A tyrosine on a helix of the target, a bacterial DUF3168 domain-containing protein, marked the site for this 64-residue minibinder. Its ring lay among small alanines, a leucine and several charged side chains. All structures and binding effects here were predicted, and they may be mistaken.

Target sequence: MPTTIIARLSAWLQQEAGGLGLREVRMDGREPAAHPAVVLRLVGSTGNAPLVEQELELRVLAAGARPAELLARLSELTAGIRARISYFCLQQPELRSIRWLETQYPRPAELAGGPVLAASVSRLAMTAIAASAGEVSA

Starting binder: SEEIDKIKAILKEIVKASGKKGEKARELFYEIYAYLDKAEDNGGNKELIKKAQEVLQKLLKELQ

Predicted starting complex, target first:
Amino acid sequence: MPTTIIARLSAWLQQEAGGLGLREVRMDGREPAAHPAVVLRLVGSTGNAPLVEQELELRVLAAGARPAELLARLSELTAGIRARISYFCLQQPELRSIRWLETQYPRPAELAGGPVLAASVSRLAMTAIAASAGEVSA
Amino acid sequence: SEEIDKIKAILKEIVKASGKKGEKARELFYEIYAYLDKAEDNGGNKELIKKAQEVLQKLLKELQ
Repeated sequence: MPTTIIARLSAWLQQEAGGLGLREVRMDGREPAAHPAVVLRLVGSTGNAPLVEQELELRVLAAGARPAELLARLSELTAGIRARISYFCLQQPELRSIRWLETQYPRPAELAGGPVLAASVSRLAMTAIAASAGEVSA
Repeated sequence: SEEIDKIKAILKEIVKASGKKGEKARELFYEIYAYLDKAEDNGGNKELIKKAQEVLQKLLKELQ
């Protein structure tokens, strides 16, 4: 159940990528090859059925030449992604909430060949009922 | 805050009730949430909540 919600969130962000200007949306694994990009990672899962809480890491990555413009773009991307995640939550009957815990902006890195890579790193808490369409409570 | 939670409850009811019309208007939902999310991060900033309410009225007109 909980891993299915994260996979649906990734697919939702892929559907919304065009409106956000995202080149790539990934679940955990390889670093993205194209920017701007989003990487989702499951940090942990807690709680007992039927109530489960999952903690996610959401990284937004952007590359460019000018740090001030890059930071502004990253901030806008992060806010736009957050709004779409909020809407996604309303569409999922088993989700009770998605809380945005914090966002950090690590020091940008210079890539070989010149561009700067910047990121926002956000921690999110999803609270869900471990129920499906097949749950017996009918 | 209570104001933010109330707006979110209204949005949940709208999503449940509006079907295809709601999906077509989802950019307005995103705009409302952008203001609400910023308001939450800034201690319930009333100007941002007011802006979210203004967009909510626009959404309600769109869906009638």

The starting binder, the first lead, used its second helix to contact target Glu16 and the stretch from Arg82 to Leu90, including that tyrosine, Tyr87. Its first helix also met target Leu90. Every swap was made in the binder, on the current lead, and judged against that lead.

## Design 1: K12A

Binder Lys12 rested against target Leu90. Trimming it with K12A left the score about level, so the lead stayed. Alanine still reached Leu90, suggesting that the long lysine was dispensable. A salt bridge from binder Asp41 to target Arg82 disappeared without evident cost.

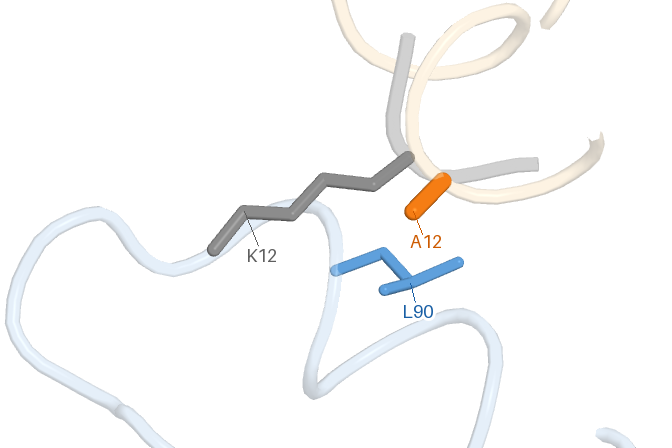
K12A beside target Leu90, with the old side chain gray, the new one orange and target residues blue. Each close-up shows one of several predicted models, with close polar atoms joined by dashes; the text counts only contacts that most of the models share.

## Design 2: F29L

F29L replaced a ring that leaned on target Tyr87. The design was inferior by the score and was dropped. It had no reliable docked position, so the cause was uncertain, but a short, branched leucine may have lacked the reach to cover Tyr87.

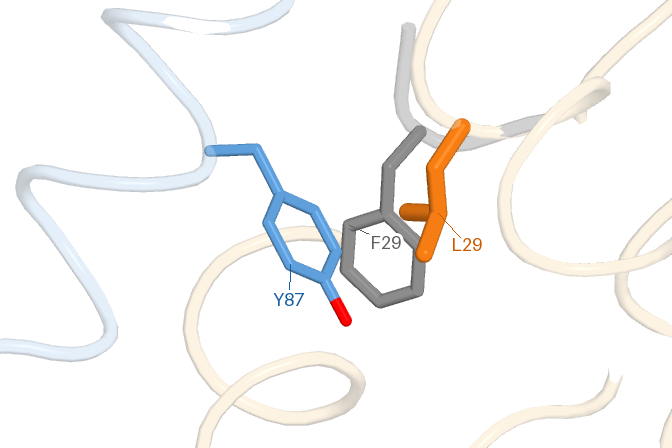
F29L with target Tyr87.

## Design 3: V15N and E40K

V15N changed a valine touching target Leu90, while E40K reversed the charge of a glutamate with no regular partner. The pair scored as inferior and was discarded, with no dependable complex predicted. Polar asparagine may have suited the leucine poorly, or lysine may have been repelled by target Arg82.

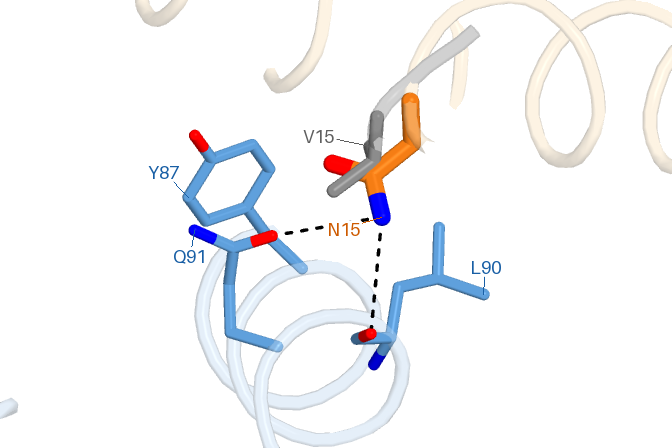
V15N near target Tyr87, Leu90 and Gln91.

## Design 4: E40L

E40L altered the same unengaged glutamate alone. By the score it was roughly a tie, and the lead stood. Leucine found no lasting partner either. Elsewhere, binder Val15 gained target Gln91 and binder Phe29 took over target Leu90 from Tyr33, while the Asp41 salt bridge lapsed.

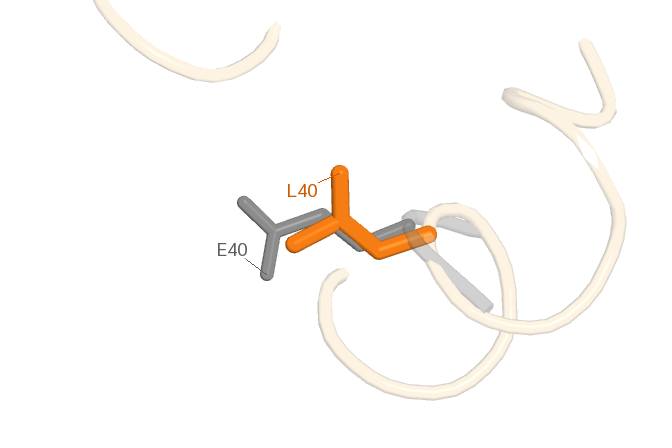
E40L, with the old binder overlaid on the new pose and no target residue near enough to draw.

## Design 5: L11F

Binder Leu11 only grazed target Leu90 before L11F enlarged it. The result was far inferior by the score and went no further. No convincing binding arrangement emerged; perhaps the ring crowded the binder's own helices.

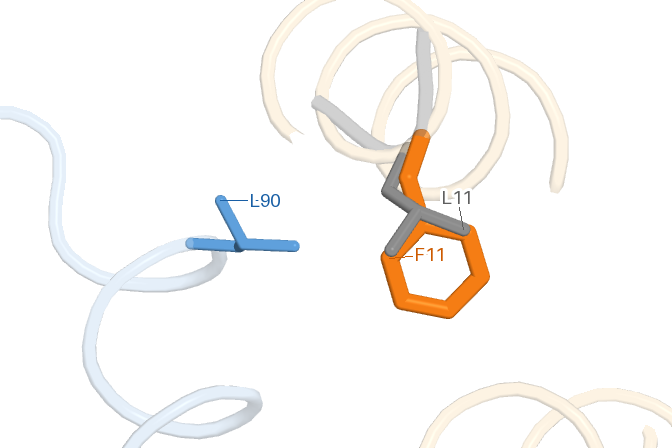
L11F overlaid on the earlier pose, beside target Leu90.

## Design 6: I32V and D37H

I32V shortened a residue with no consistent target contact, and D37H replaced an aspartate salt-bridged to target Arg82. Far superior by the score, this design became the current lead.

His37 lay against Arg82 and hydrogen-bonded to target Ser86, while Val32 remained uninvolved. Target Leu90 passed from binder Tyr33 to Phe29. Histidine offers both a flat face for arginine and a polar edge for serine, a plausible explanation, although neither swap was tested alone.

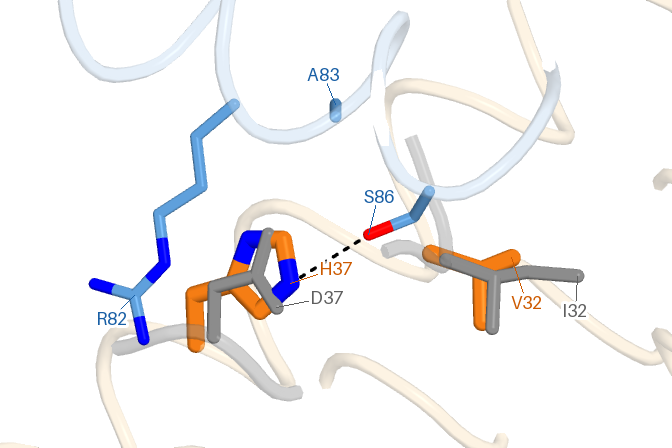
D37H and I32V, with target Arg82, Ala83 and Ser86.

## Design 7: Y33H

Binder Tyr33 covered target Ala83 and Ser86. With Y33H the score was inferior, and tyrosine stayed. His33 kept both contacts and added target Arg82, but binder His37 moved its hydrogen bond from Ser86 to Arg82, and Asp41 lost its salt bridge. A smaller, polar ring probably fitted this largely nonpolar patch less well.

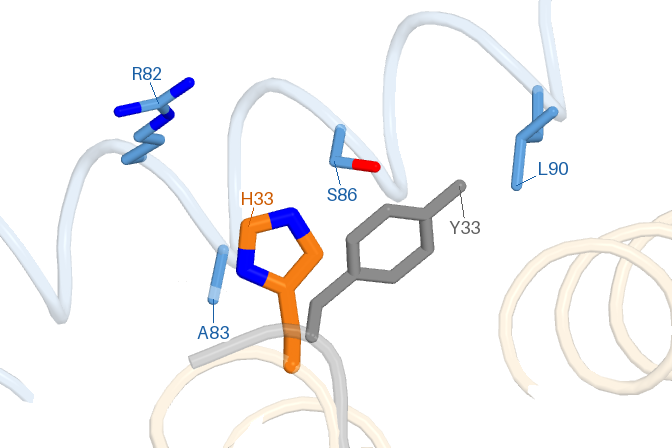
Y33H among target Arg82, Ala83, Ser86 and Leu90.

## Design 8: Y33F

Y33F removed just the hydroxyl from that tyrosine over target Ala83 and Ser86. This proved superior by the score and was carried forward. Phe33 touched both residues plus target Tyr87 and Leu90, although binder Val15 let go of Tyr87 and Phe29 of Leu90. Without a hydroxyl to accommodate, the ring apparently settled more fully against the helix.

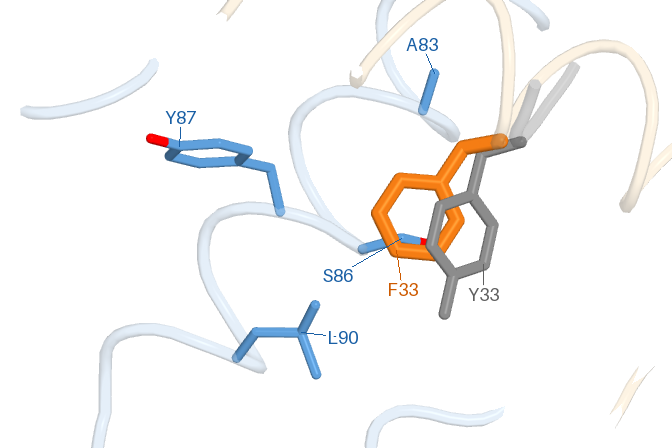
Y33F with target Ala83, Ser86, Tyr87 and Leu90.

## Design 9: Y30V and D41A

Y30V shrank a tyrosine that touched target Trp12, Glu16, Ala83, Arg84 and Tyr87 and hydrogen-bonded to Glu16. D41A removed a salt bridge to target Arg82. The score was far inferior, and both were rejected.

Val30 reached only Ala83 and Arg84, and Ala41 had no stable contact, though binder Arg26 now lay against Glu16. Since the Asp41 bridge had lapsed harmlessly before, lost coverage at position 30 seemed the likelier cause.

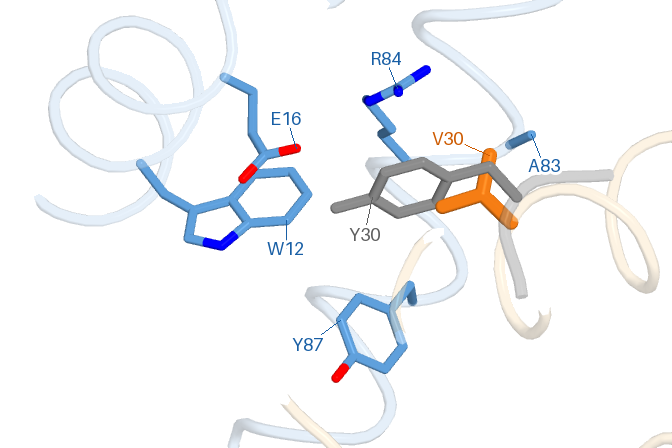
Y30V facing target Trp12, Glu16, Ala83, Arg84 and Tyr87.

## Design 10: V15K and D41M

Binder Val15 sat on target Leu90, and binder Asp41 paired with target Arg82. Combining V15K and D41M gave a design far inferior by the score, so the lead held. Its placement was unreliable. A charge pressed against leucine could have been costly, but the methionine's share was unknown.

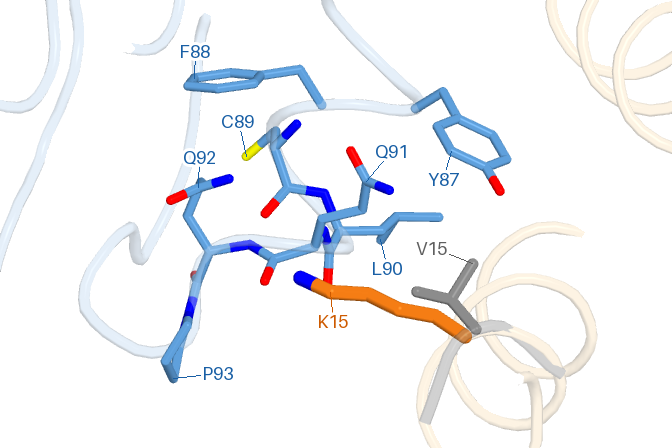
V15K overlaid on the earlier pose, near target Tyr87, Leu90 and Gln91.

## Design 11: Y30D and F33I

Y30D and F33I replaced the two binder rings that together spanned target Ala83 and Tyr87. This design was far inferior by the score and was set aside. No trustworthy complex was modelled. Losing both rings probably stripped away much of the contact surface, and aspartate may also have repelled target Glu16.

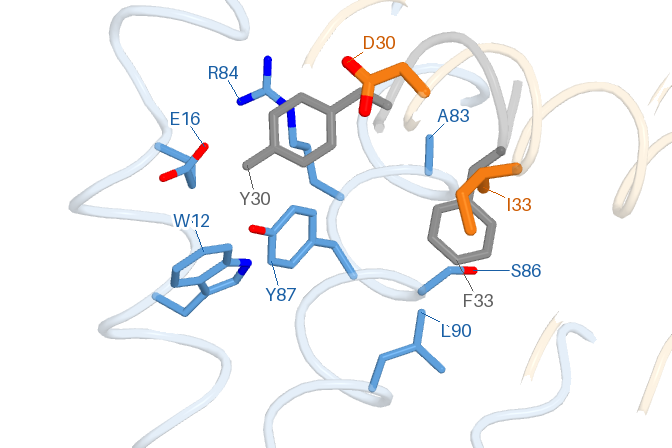
Y30D and F33I, with target residues including Glu16, Ala83, Tyr87 and Leu90.

## Design 12: F29M and A34L

F29M changed the ring on target Tyr87, and A34L extended an alanine that just brushed target Ala83. The score rated the pair superior, making it the current lead.

Met29 kept the Tyr87 contact, and Leu34 reached target Ala79, while binder Arg26 lost its salt bridge to target Glu16. Flexible methionine may have reached where leucine could not, and Leu34 extended the nonpolar contact, but the credit could not be divided.

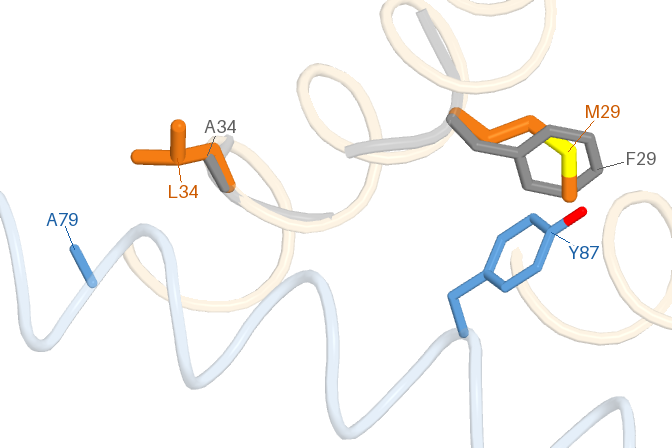
F29M and A34L with target Ala79 and Tyr87.

## Design 13: K12L and Y30I

K12L replaced the lysine on target Leu90, and Y30I the tyrosine contacting target Glu16, Ala83, Arg84 and Tyr87. The score hardly moved, and neither swap was adopted.

Leu12 retained Leu90. Ile30 gave up Glu16 but, unlike valine earlier, held Tyr87 along with Ala83 and Arg84. Binder Arg26 regained its Glu16 salt bridge, and binder His37 touched target Trp100. Covering Tyr87 may have mattered more than the tyrosine's hydrogen bond, though these other changes could have compensated.

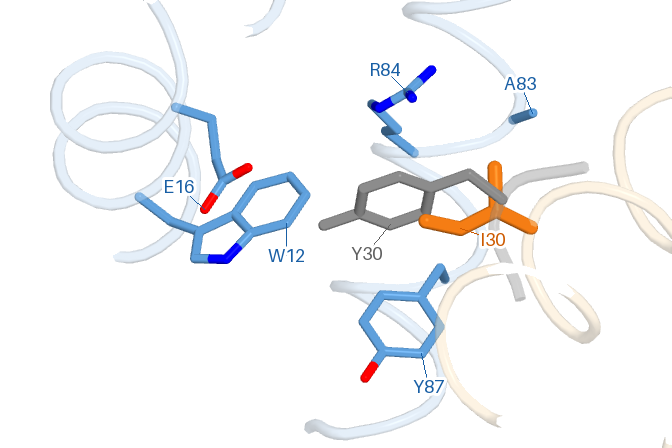
Y30I with target Trp12, Glu16, Ala83, Arg84 and Tyr87.

## Design 14: V15I and L34F

V15I enlarged the valine on target Leu90 and Gln91, and L34F the leucine on target Ala79. Together they were inferior by the score and were not kept. Ile15 added target Tyr87 and Phe34 still met Ala79, so the contacts did not explain the decline.

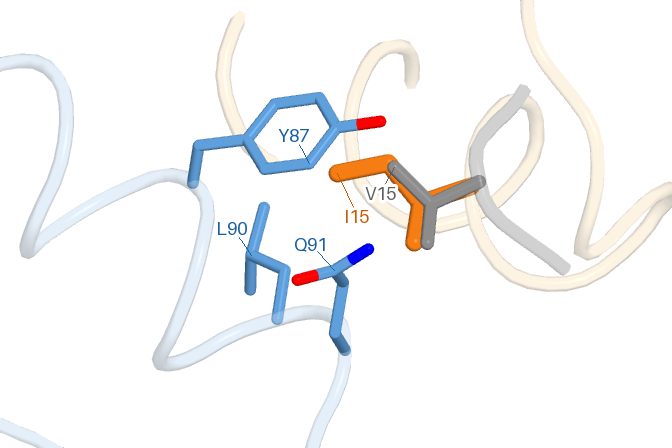
V15I beside target Tyr87, Leu90 and Gln91.

## Design 15: F33W

Binder Phe33 touched target Ala83, Ser86, Tyr87 and Leu90. F33W yielded an inferior score, leaving phenylalanine in place. Tryptophan retained only Ala83 and Ser86, suggesting that its double ring was too bulky to sit the same way.

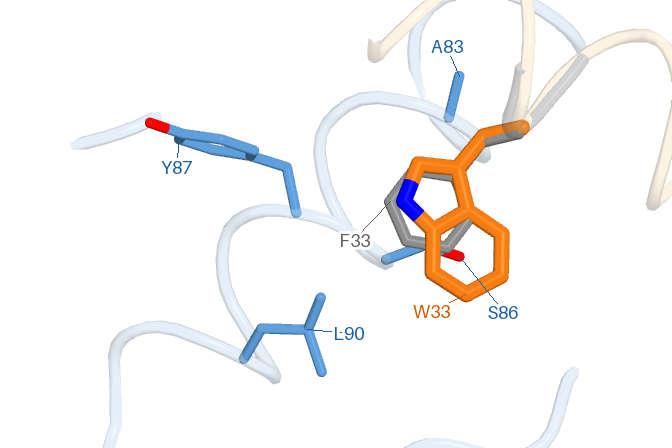
F33W with target Ala83, Ser86, Tyr87 and Leu90.

## Design 16: K21L

Lys21, in the binder's loop, made only glancing contact with target Tyr87. K21L came out superior by the score and became the current lead. Leucine settled against Tyr87, probably giving the ring a better nonpolar neighbour than a mobile, charged lysine.

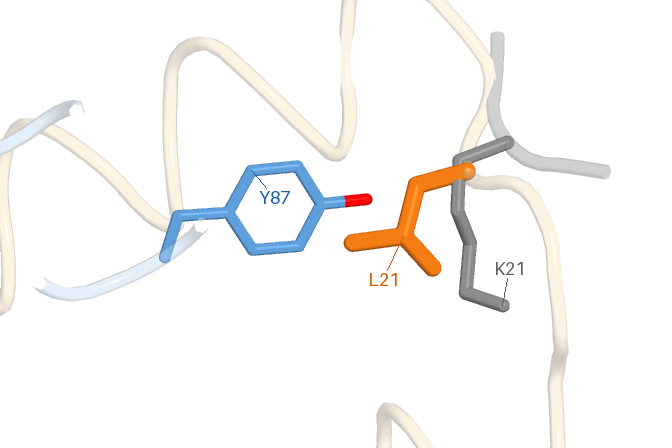
K21L next to target Tyr87.

## Design 17: L34M and H37Y

L34M changed the leucine on target Ala79 and Ala83, and H37Y the histidine engaging target Arg82 and Ser86. By the score this was inferior, so the lead remained.

Met34 traded Ala83 for target Gly80, while Tyr37 preserved the histidine's contacts. The binder's loop backbone gained hydrogen bonds to target Tyr87 and Gln91. However, binder Phe33 lost Tyr87, and binder Glu40 and Asp41 lost salt bridges to Arg82. A small shift of the binder may have cost more than it gained.

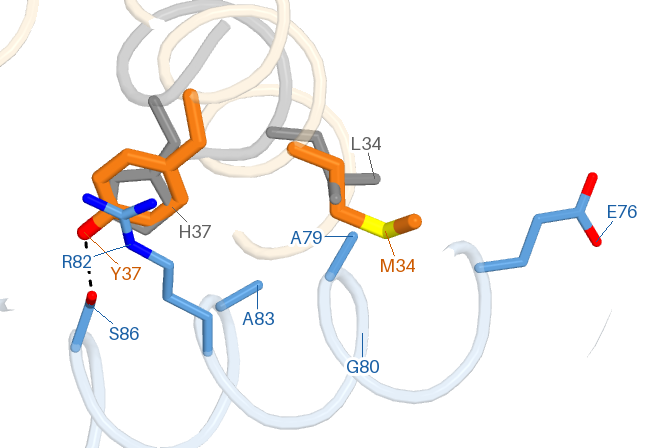
L34M and H37Y, with target residues including Ala79, Gly80, Arg82, Ala83 and Ser86.

## Design 18: L21G and R26Y

L21G and R26Y altered two binder residues resting on target Tyr87. The design was far inferior by the score and was abandoned. Tyr26 still touched Tyr87, but Gly21 had no lasting contact, and binder Tyr30 stopped packing against target Glu16. Glycine likely uncovered the ring and loosened the loop, though Tyr26 may have contributed.

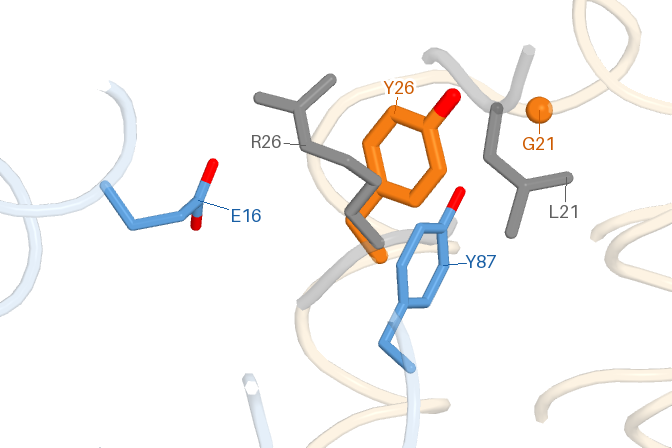
L21G and R26Y with target Glu16 and Tyr87.

## What the target wanted

Design 16 was the best overall, carrying K21L, F29M, I32V, Y33F, A34L and D37H. It was far superior to the start by the score, with a confidently predicted interface.

Final binder: SEEIDKIKAILKEIVKASGKLGEKARELMYEVFLYLHKAEDNGGNKELIKKAQEVLQKLLKELQ

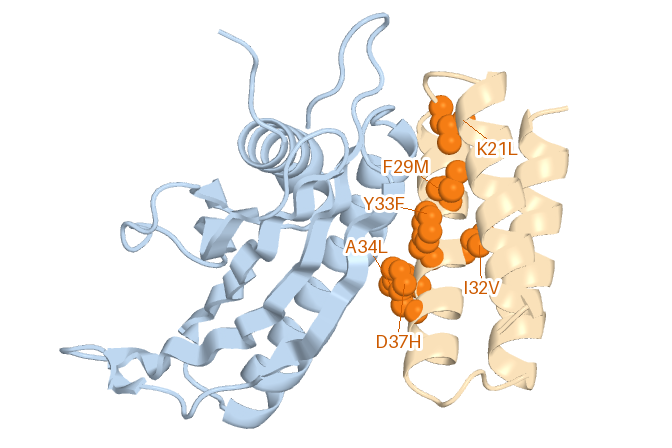
The final complex, with the target pale blue, the binder pale orange and side chains changed from the start as orange spheres.

The predictions favored surrounding target Tyr87 with nonpolar surface, supplied by binder Val15, Leu21, Met29, Tyr30 and Phe33, with Arg26 alongside. The clearest single-swap preferences were leucine at binder position 21 and phenylalanine at 33, where tyrosine, histidine and tryptophan all did less well. Position 30 appeared to need enough bulk to reach Tyr87.

Further along, the favored combination placed binder Leu34 over target Ala79 and Ala83, and binder His37 against target Arg82 and Ser86. Binder Glu40 and Asp41 paired with Arg82, though such bridges came and went. Binder position 12 tolerated varied side chains.

The predictions argued against phenylalanine at binder position 11 and leucine at 29. More tentatively, since the evidence came from paired swaps, they disfavored polar or charged residues at 15, small ones at 30 and glycine at 21.